The surface that the binder came to cover on this bacterial DUF1488 domain-containing protein was made of the end of a helix, the loop after it, the N-terminal tail and a short neighbouring loop. The binder was a 63-residue miniprotein with three helices.

Target sequence: MAQPSVRFEGGSGIWVAERESVGFVGTTDLGDVEFLITADALAELIDPALDGMDPETAMEGFEEHEDEIHHIARREFVKRLGGEPPILLTSADLDDQ

Starting binder: SPAERRARVAEEFIEMLREIAERGEADYTAEDVDAAAPSIRDAAERGDERQIDRLEKWIELRQ

Predicted complex (target, then binder):
């Protein structure tokens, strides 16, 4: 039975220089949905004291925190149903409620 | 009318999400659906036809 949900595979992040973000893809019954998580949001997950983040550090942080990022992405997907991809995750979206 | 259609689709979609959550079939709860409902209703009020068409596709897939 089809339903509004998104699923993620591990290790799928890529650096998107134009957006200073890591891009990743979730799968739904209506097709794939693109997500972006900003480097600033990643810095807050890793170490809020970081000043700037290069792509390799961002990718490593993404991989280390991938389960938490997927959790945030699933929550935001539901909140933004009807919204247009890519779904952008920022520092503001990291709050646990 | 188009506004009436958008409102009907939005409410039907919200009810579908609630039913899925109540059956334990999703990662989200009925409380999460209640939190998302204002955004879904706002899309209907804005007249965002493309967004409402996507919601209708989810409803059609469920049936």

The target helix offered Arg74, Arg75, Lys79 and Arg80 around the hydrophobic Phe77 and Val78, and ran into a loop from Leu81 to Pro85. Met1 to Ser5 and Thr28 to Leu30 completed the patch. The starting binder could not be placed on the target with any confidence. All structures and binding effects here were computed, and none was measured.

## Design 1: Y28K and R54D

The Y28K and R54D substitutions seemed to hurt predicted binding. The binder exchanged an aromatic loop residue for lysine and reversed a charge on helix 3. Neither version had a reliable pose, so contacts could not explain the loss.

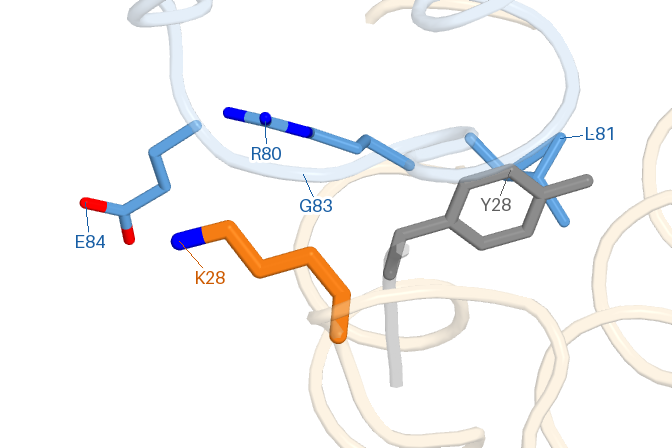
Y28K with target Arg80, Leu81, Gly83 and Glu84, the old binder laid onto the new pose (old side chain gray, new orange, target residues blue). Throughout, dashed lines are the polar contacts of just the one model drawn; the discussion ignores those that don't recur across predictions.

## Design 2: L17N and D27A

With L17N and D27A, the binder was predicted to hold the target less firmly than the starting design. Its placement remained uncertain. Asparagine is more polar than leucine and a poorer helix former, so helix 1 may have suffered, although the loop also lost a charge.

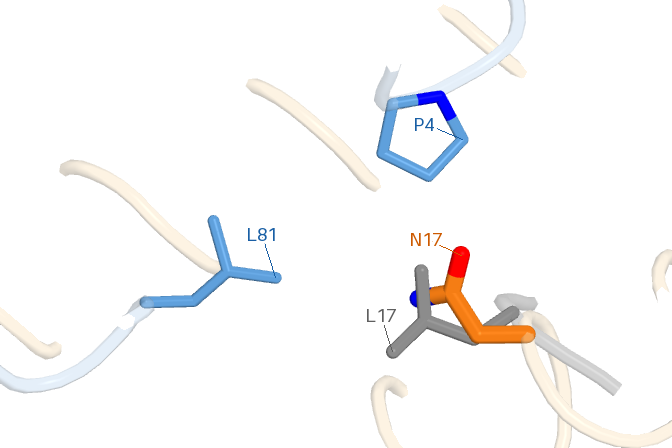
Binder substitution L17N with target Pro4 and Leu81.

## Design 3: Y28R and K57L

With Y28R and K57L, the modelled binder may well have bound less avidly, again without a settled pose. Both designs that made binder Tyr28 basic had lost ground, hinting that the ring was useful, but each also altered helix 3.

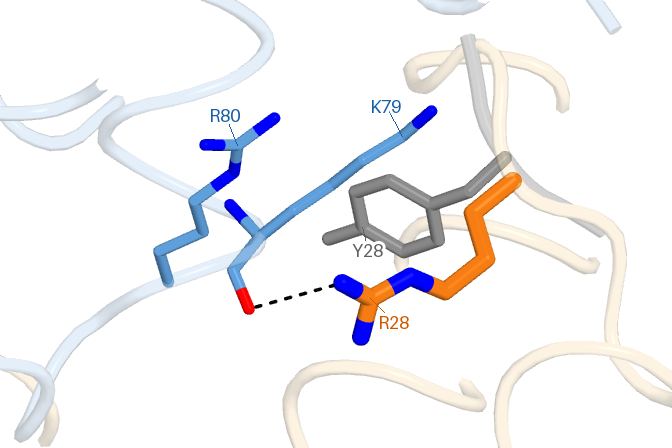
Y28R with target Lys79 and Arg80, the old binder superposed on the new pose.

## Design 4: F13L and A36E

The F13L and A36E pair seemed to weaken computed binding. It shrank a hydrophobic side chain on binder helix 1 and put an acid on helix 2. There were no trustworthy contacts to tell which mattered.

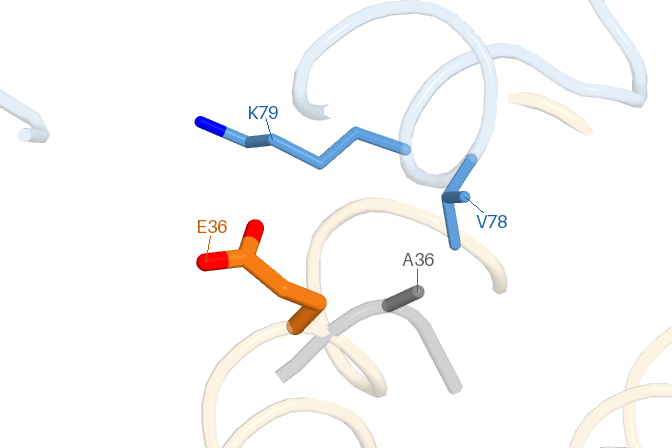
Binder substitution A36E with target Val78 and Lys79.

## Design 5: I20H and L61V

With I20H and L61V, the binder was expected to grip the target less firmly. Histidine made helix 1 more polar, and beta-branched valine probably suited helix 3 less than leucine, but the docking was too uncertain to say more.

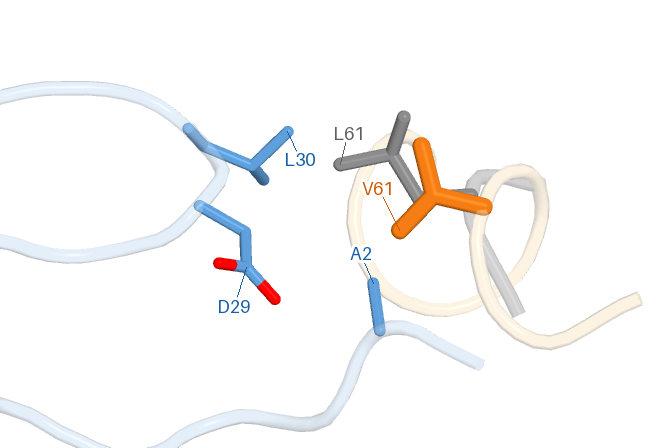
Binder substitution L61V with target Ala2, Asp29 and Leu30.

## Design 6: Q51D and R54Y

With Q51D and R54Y, the binder may well have bound much as before, going by the prediction. Making helix 3 more acidic and adding a ring did not settle the pose, and the starting sequence stayed the best design so far.

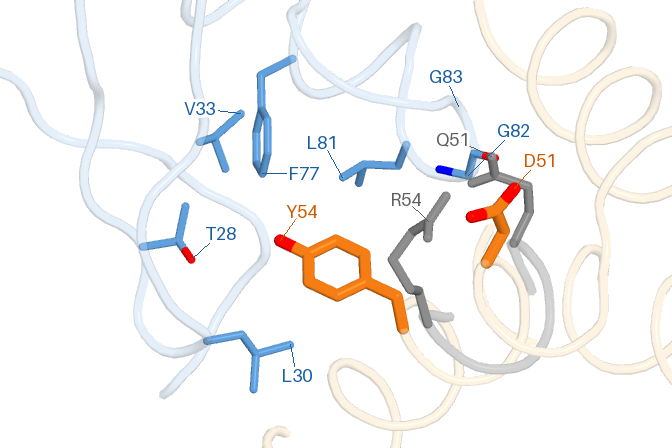
Q51D and R54Y with target residues including Leu30, Phe77, Leu81 and Gly82.

## Design 7: W58T

The W58T substitution seemed to hurt predicted binding. Since it came alone, the loss belonged to this position on binder helix 3. No dependable contacts were available, but threonine offers far less hydrophobic surface than tryptophan, which was a plausible cause.

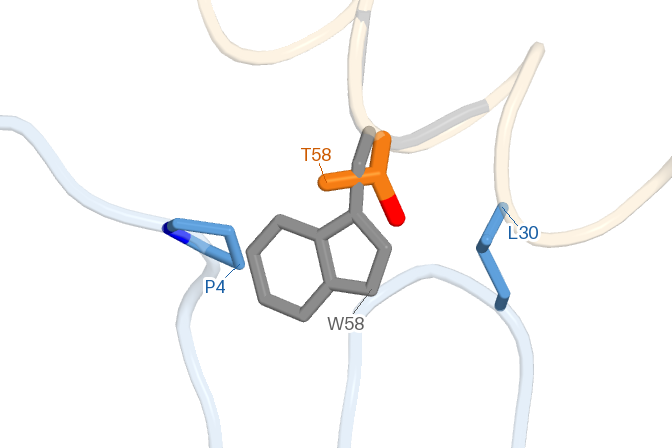
W58T with target Pro4 and Leu30, the old binder overlaid on the new pose.

## Design 8: Q51N and L61D

With Q51N and L61D, the modelled binder held the target less firmly and still lacked a defined position. Both new side chains were short, polar and unfavourable in a helix, so either could have unsettled helix 3.

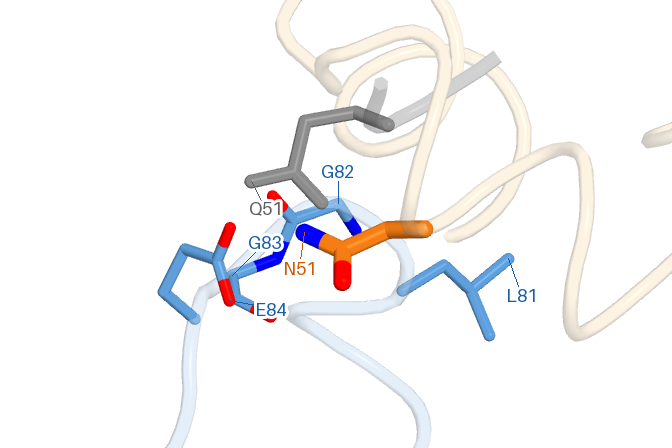
Binder substitution Q51N with the target loop from Leu81 to Glu84.

## Design 9: Q51M and R62Y

With Q51M and R62Y, the binder was expected to bind about as avidly as before. Helix 3 became more hydrophobic and lost a positive charge, but no convincing pose emerged, and the pair was not kept.

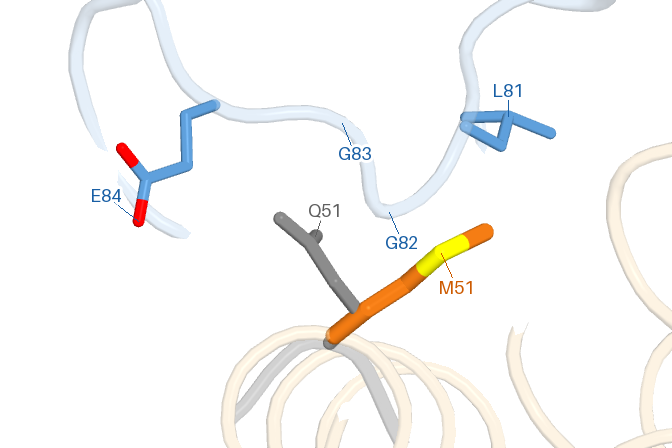
Binder substitution Q51M with target Leu81, Gly82, Gly83 and Glu84.

## Design 10: Q63E

The Q63E substitution seemed to do next to nothing for predicted binding, and the pose stayed unresolved. Chain ends often fray, which may be why the binder's last residue tolerated an acid. The starting sequence remained the best design so far.

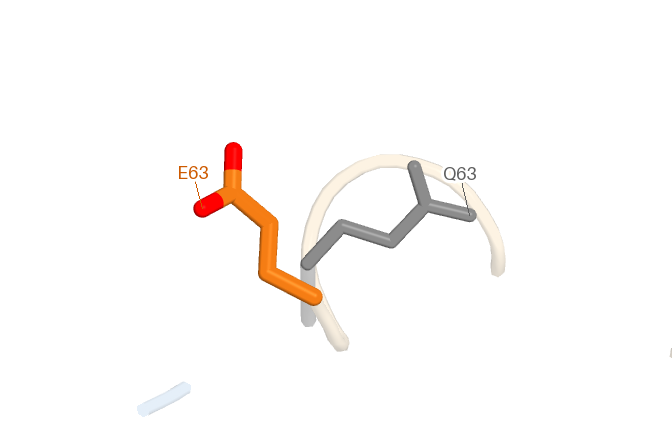
Binder substitution Q63E, with no target residue near enough to draw.

## Design 11: F13V and R62Y

With F13V and R62Y, the binder was predicted to hold the target far more firmly, and it now took up a well-defined pose. Binder Tyr62, on helix 3, lay against target Ala2, Gln3 and Pro4, and hydrogen-bonded to the Gln3 backbone and to Asp29. Binder Val13, on helix 1, only grazed target Leu81.

Tyrosine suited that corner, with a ring to cover the tail and a hydroxyl for polar partners. Yet R62Y had brought no gain alongside Q51M, so removing the bulky Phe13 may also have helped the binder seat itself. Both substitutions were carried forward.

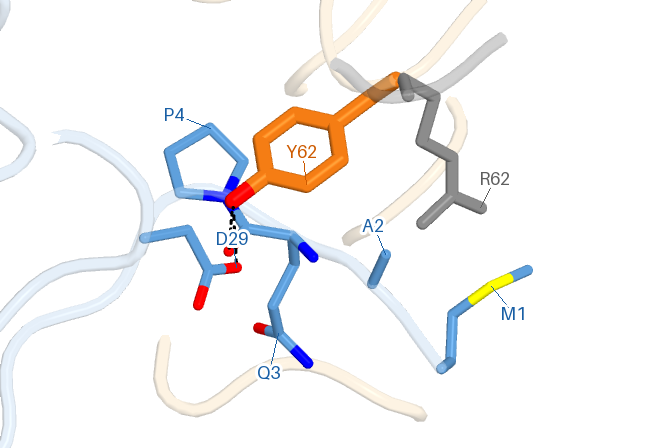
Binder substitution R62Y with target Met1 to Pro4 and Asp29.

## Design 12: A36E and Y62D

With A36E and Y62D, the modelled binder may well have bound far less avidly than design 11, and its pose became uncertain again. Binder Ala36 had rested against target Lys79, where glutamate perhaps lacked room despite its complementary charge. Aspartate at position 62 removed the ring from the target's tail and might have repelled target Asp29. Either could have done the damage.

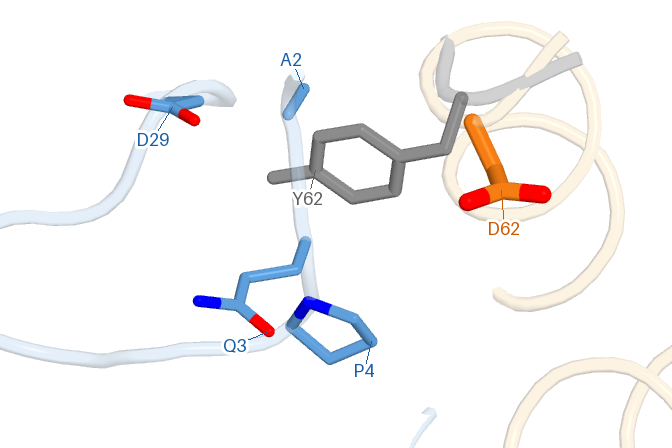
Binder substitution Y62D with target Ala2, Gln3, Pro4 and Asp29.

## Design 13: A35H and D48N

The A35H and D48N pair seemed to hurt computed binding. Binder position 35 traded a glancing contact with target Lys79 for one with Gln97, and Asn48 hydrogen-bonded to target Glu84 where the aspartate had had no lasting partner.

However, binder Gln51 and Arg54 lost their hydrogen bonds to the backbone of target Leu81 and Gly82, respectively, and Gln51 came away from target Gly83. The new bond apparently did not repay those losses.

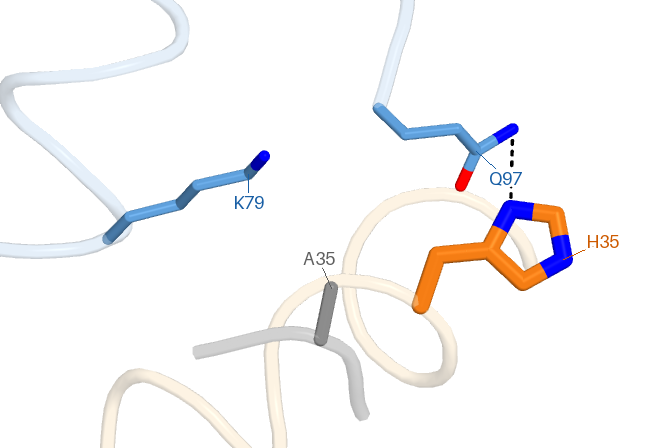
Binder substitution A35H with target Lys79 and Gln97.

## Design 14: R23K and L55E

With R23K and L55E, the binder was predicted to hold the target less firmly. Binder Arg23 had leaned on target Met1, whereas lysine found no steady contact. Binder Leu55 had fitted against target Leu81 and Gly82, which glutamate only brushed. A carboxylate probably suited that hydrophobic spot poorly, though the two losses could not be separated.

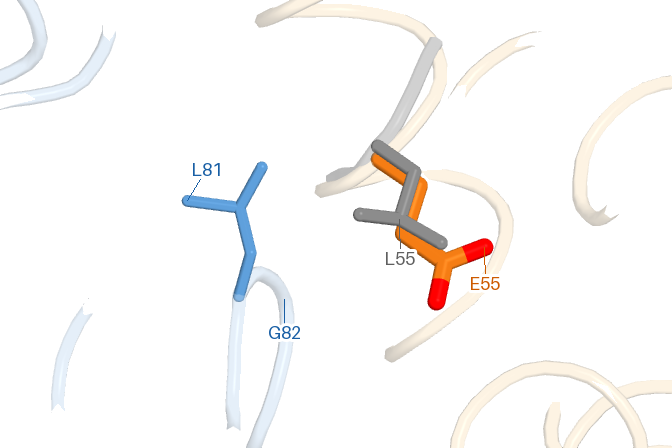
Binder substitution L55E with target Leu81 and Gly82.

## Design 15: A21R and D34A

With A21R and D34A, the modelled binder may well have bound more avidly, and it replaced design 11 as the best design so far. Neither position made steady contact with the target before or after, but binder Ala35 now settled against target Lys79. The effect was presumably indirect: alanine favours a helix more than aspartate and may have steadied helix 2, while Arg21 on helix 1 could also have contributed.

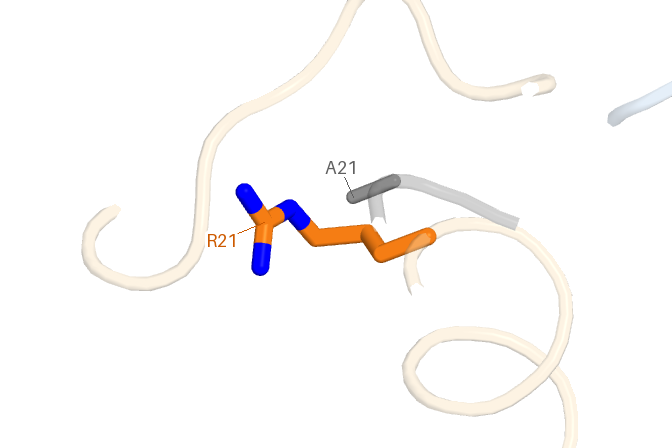
Binder substitution A21R, with no target residue close enough to show.

## Design 16: D32E and Y62F

The D32E and Y62F substitutions seemed to hurt predicted binding badly. Binder Asp32 had formed a salt bridge with target Arg75 and lain against Lys79. The longer glutamate still touched Arg75 but lost the bridge, and neither it nor binder Ala35 remained packed against Lys79.

Binder Tyr62 had by now only skimmed target Met1 and Ala2, and phenylalanine skimmed Ala2 alone. The contacts therefore pointed towards a disturbed helix 2, without excluding a role for the missing hydroxyl.

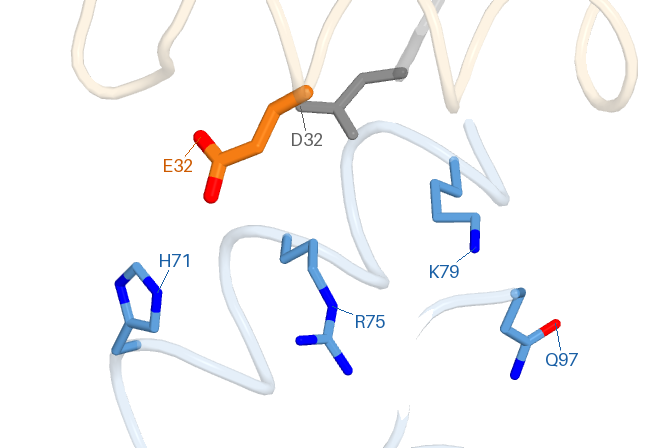
Binder substitution D32E with target His71, Arg75, Lys79 and Gln97.

## Design 17: V9I

With V9I, the binder was predicted to hold the target more firmly than design 15, and the substitution was kept. Neither side chain at this helix 1 position had a persistent target contact, so the interface did not explain the gain. The extra carbon may have improved packing within the binder.

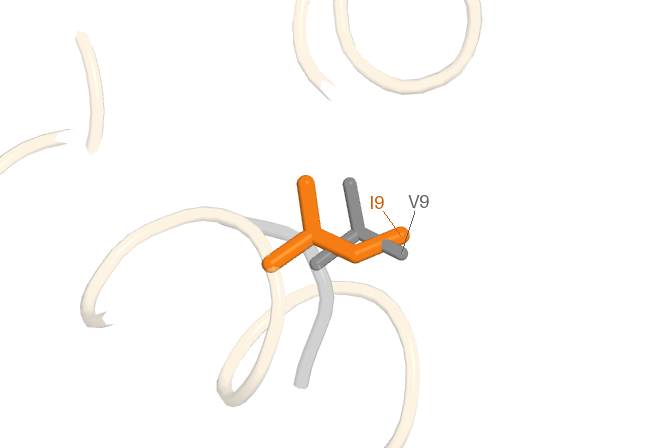
Binder substitution V9I, with no target residue within drawing range.

## Design 18: D27H and L61K

With D27H and L61K, the modelled binder may well have bound less avidly than design 17. Binder Asp27 had just reached target Ser5 and Arg74; histidine pressed against both and against Gln3, to which it also hydrogen-bonded. Binder Leu61 had covered target Ala2, Asp29 and Leu30, but lysine kept only Asp29.

Elsewhere, binder Leu17 met target Leu81 and binder Arg46 bonded to the target's Gly82 backbone. Binder Gln51 and Arg54 lost their bonds to that loop's backbone, however, and binder Asp48 approached the like charge of target Glu84. Those costs seemed to outweigh the gains.

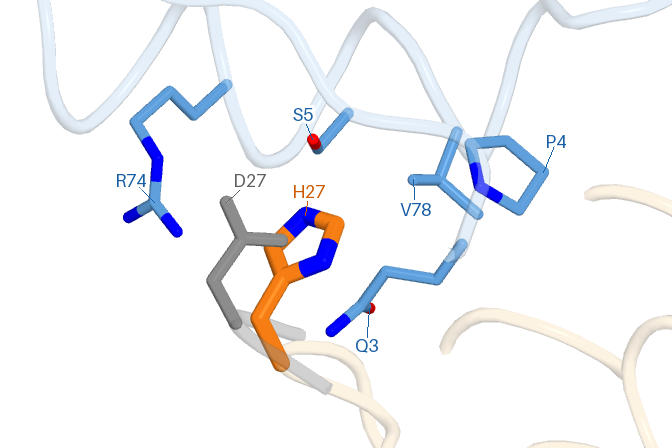
Binder substitution D27H with target Gln3, Pro4, Ser5, Arg74 and Val78.

## Design 19: A7E

The A7E substitution seemed to hurt predicted binding, although this helix 1 position had no steady target contact in either form. Binder Asp32, Ser39 and Ile40 gained contacts with target Arg75, Gly82 and Leu81, respectively. Once more, binder Gln51 and Arg54 lost their hydrogen bonds to the target backbone, which may have been decisive. How the glutamate caused that shift was unclear.

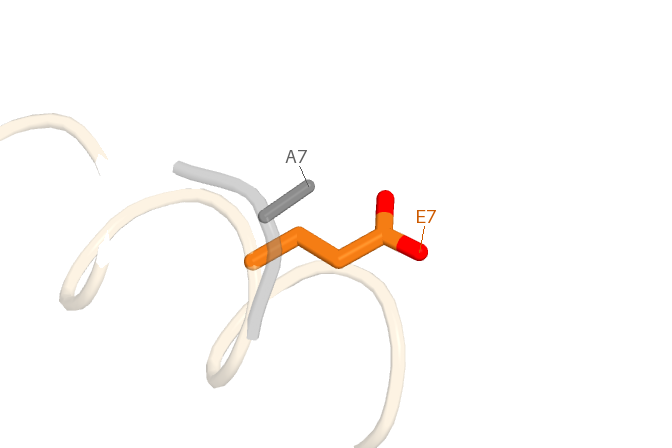
Binder substitution A7E, with no target residue near enough to include.

## The best design and what the target wants

The best design overall was design 17, which carried V9I, F13V, A21R, D34A and R62Y. It had a well-defined interface and was predicted to bind far better than the start.

Final binder: SPAERRARIAEEVIEMLREIRERGEADYTAEDVAAAAPSIRDAAERGDERQIDRLEKWIELYQ

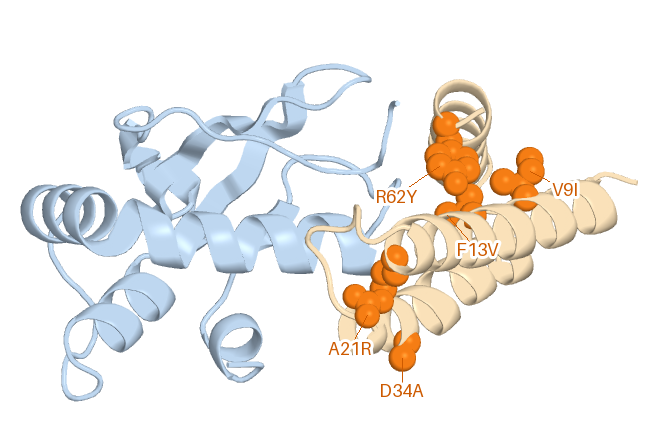
The whole final complex, with the target pale blue, the binder pale orange and side chains that differ from the start as orange spheres.

Binder helix 3 carried most of the interface. At its centre, Trp58 contacted target Gln3, Pro4, Thr28 to Leu30, Phe77 and Leu81. Binder Leu55 covered target Leu81 and Gly82, while binder Lys57 and Leu61 met target Leu30. The predictions favoured a large aromatic at 58 and leucines at 55 and 61; every design that put a charge in place of either leucine fared worse.

They also favoured long polar side chains along the target's glycine-rich loop. Binder Gln51 and Arg54 hydrogen-bonded to its backbone, and binder Arg50 and Arg54 formed salt bridges with target Glu84.

Around the rim, hydrophobic binder Met16 and Ile20 covered target Pro4, the backbone of binder Glu25 bonded to target Gln3, and aromatic binder Tyr28 lay on target Val78. Small alanines at binder positions 35 and 36 seemed to suit target Lys79. Val13 and Tyr62 were favoured as a pair, although none of the retained substitutions was among the main final contacts.

The predictions argued against shrinking binder Trp58 and, less directly, against enlarging those alanines or altering Asp32 and Tyr62 together. They also disfavoured trading away the hydrogen bonds from binder Gln51 and Arg54 to the target backbone, even for new contacts elsewhere.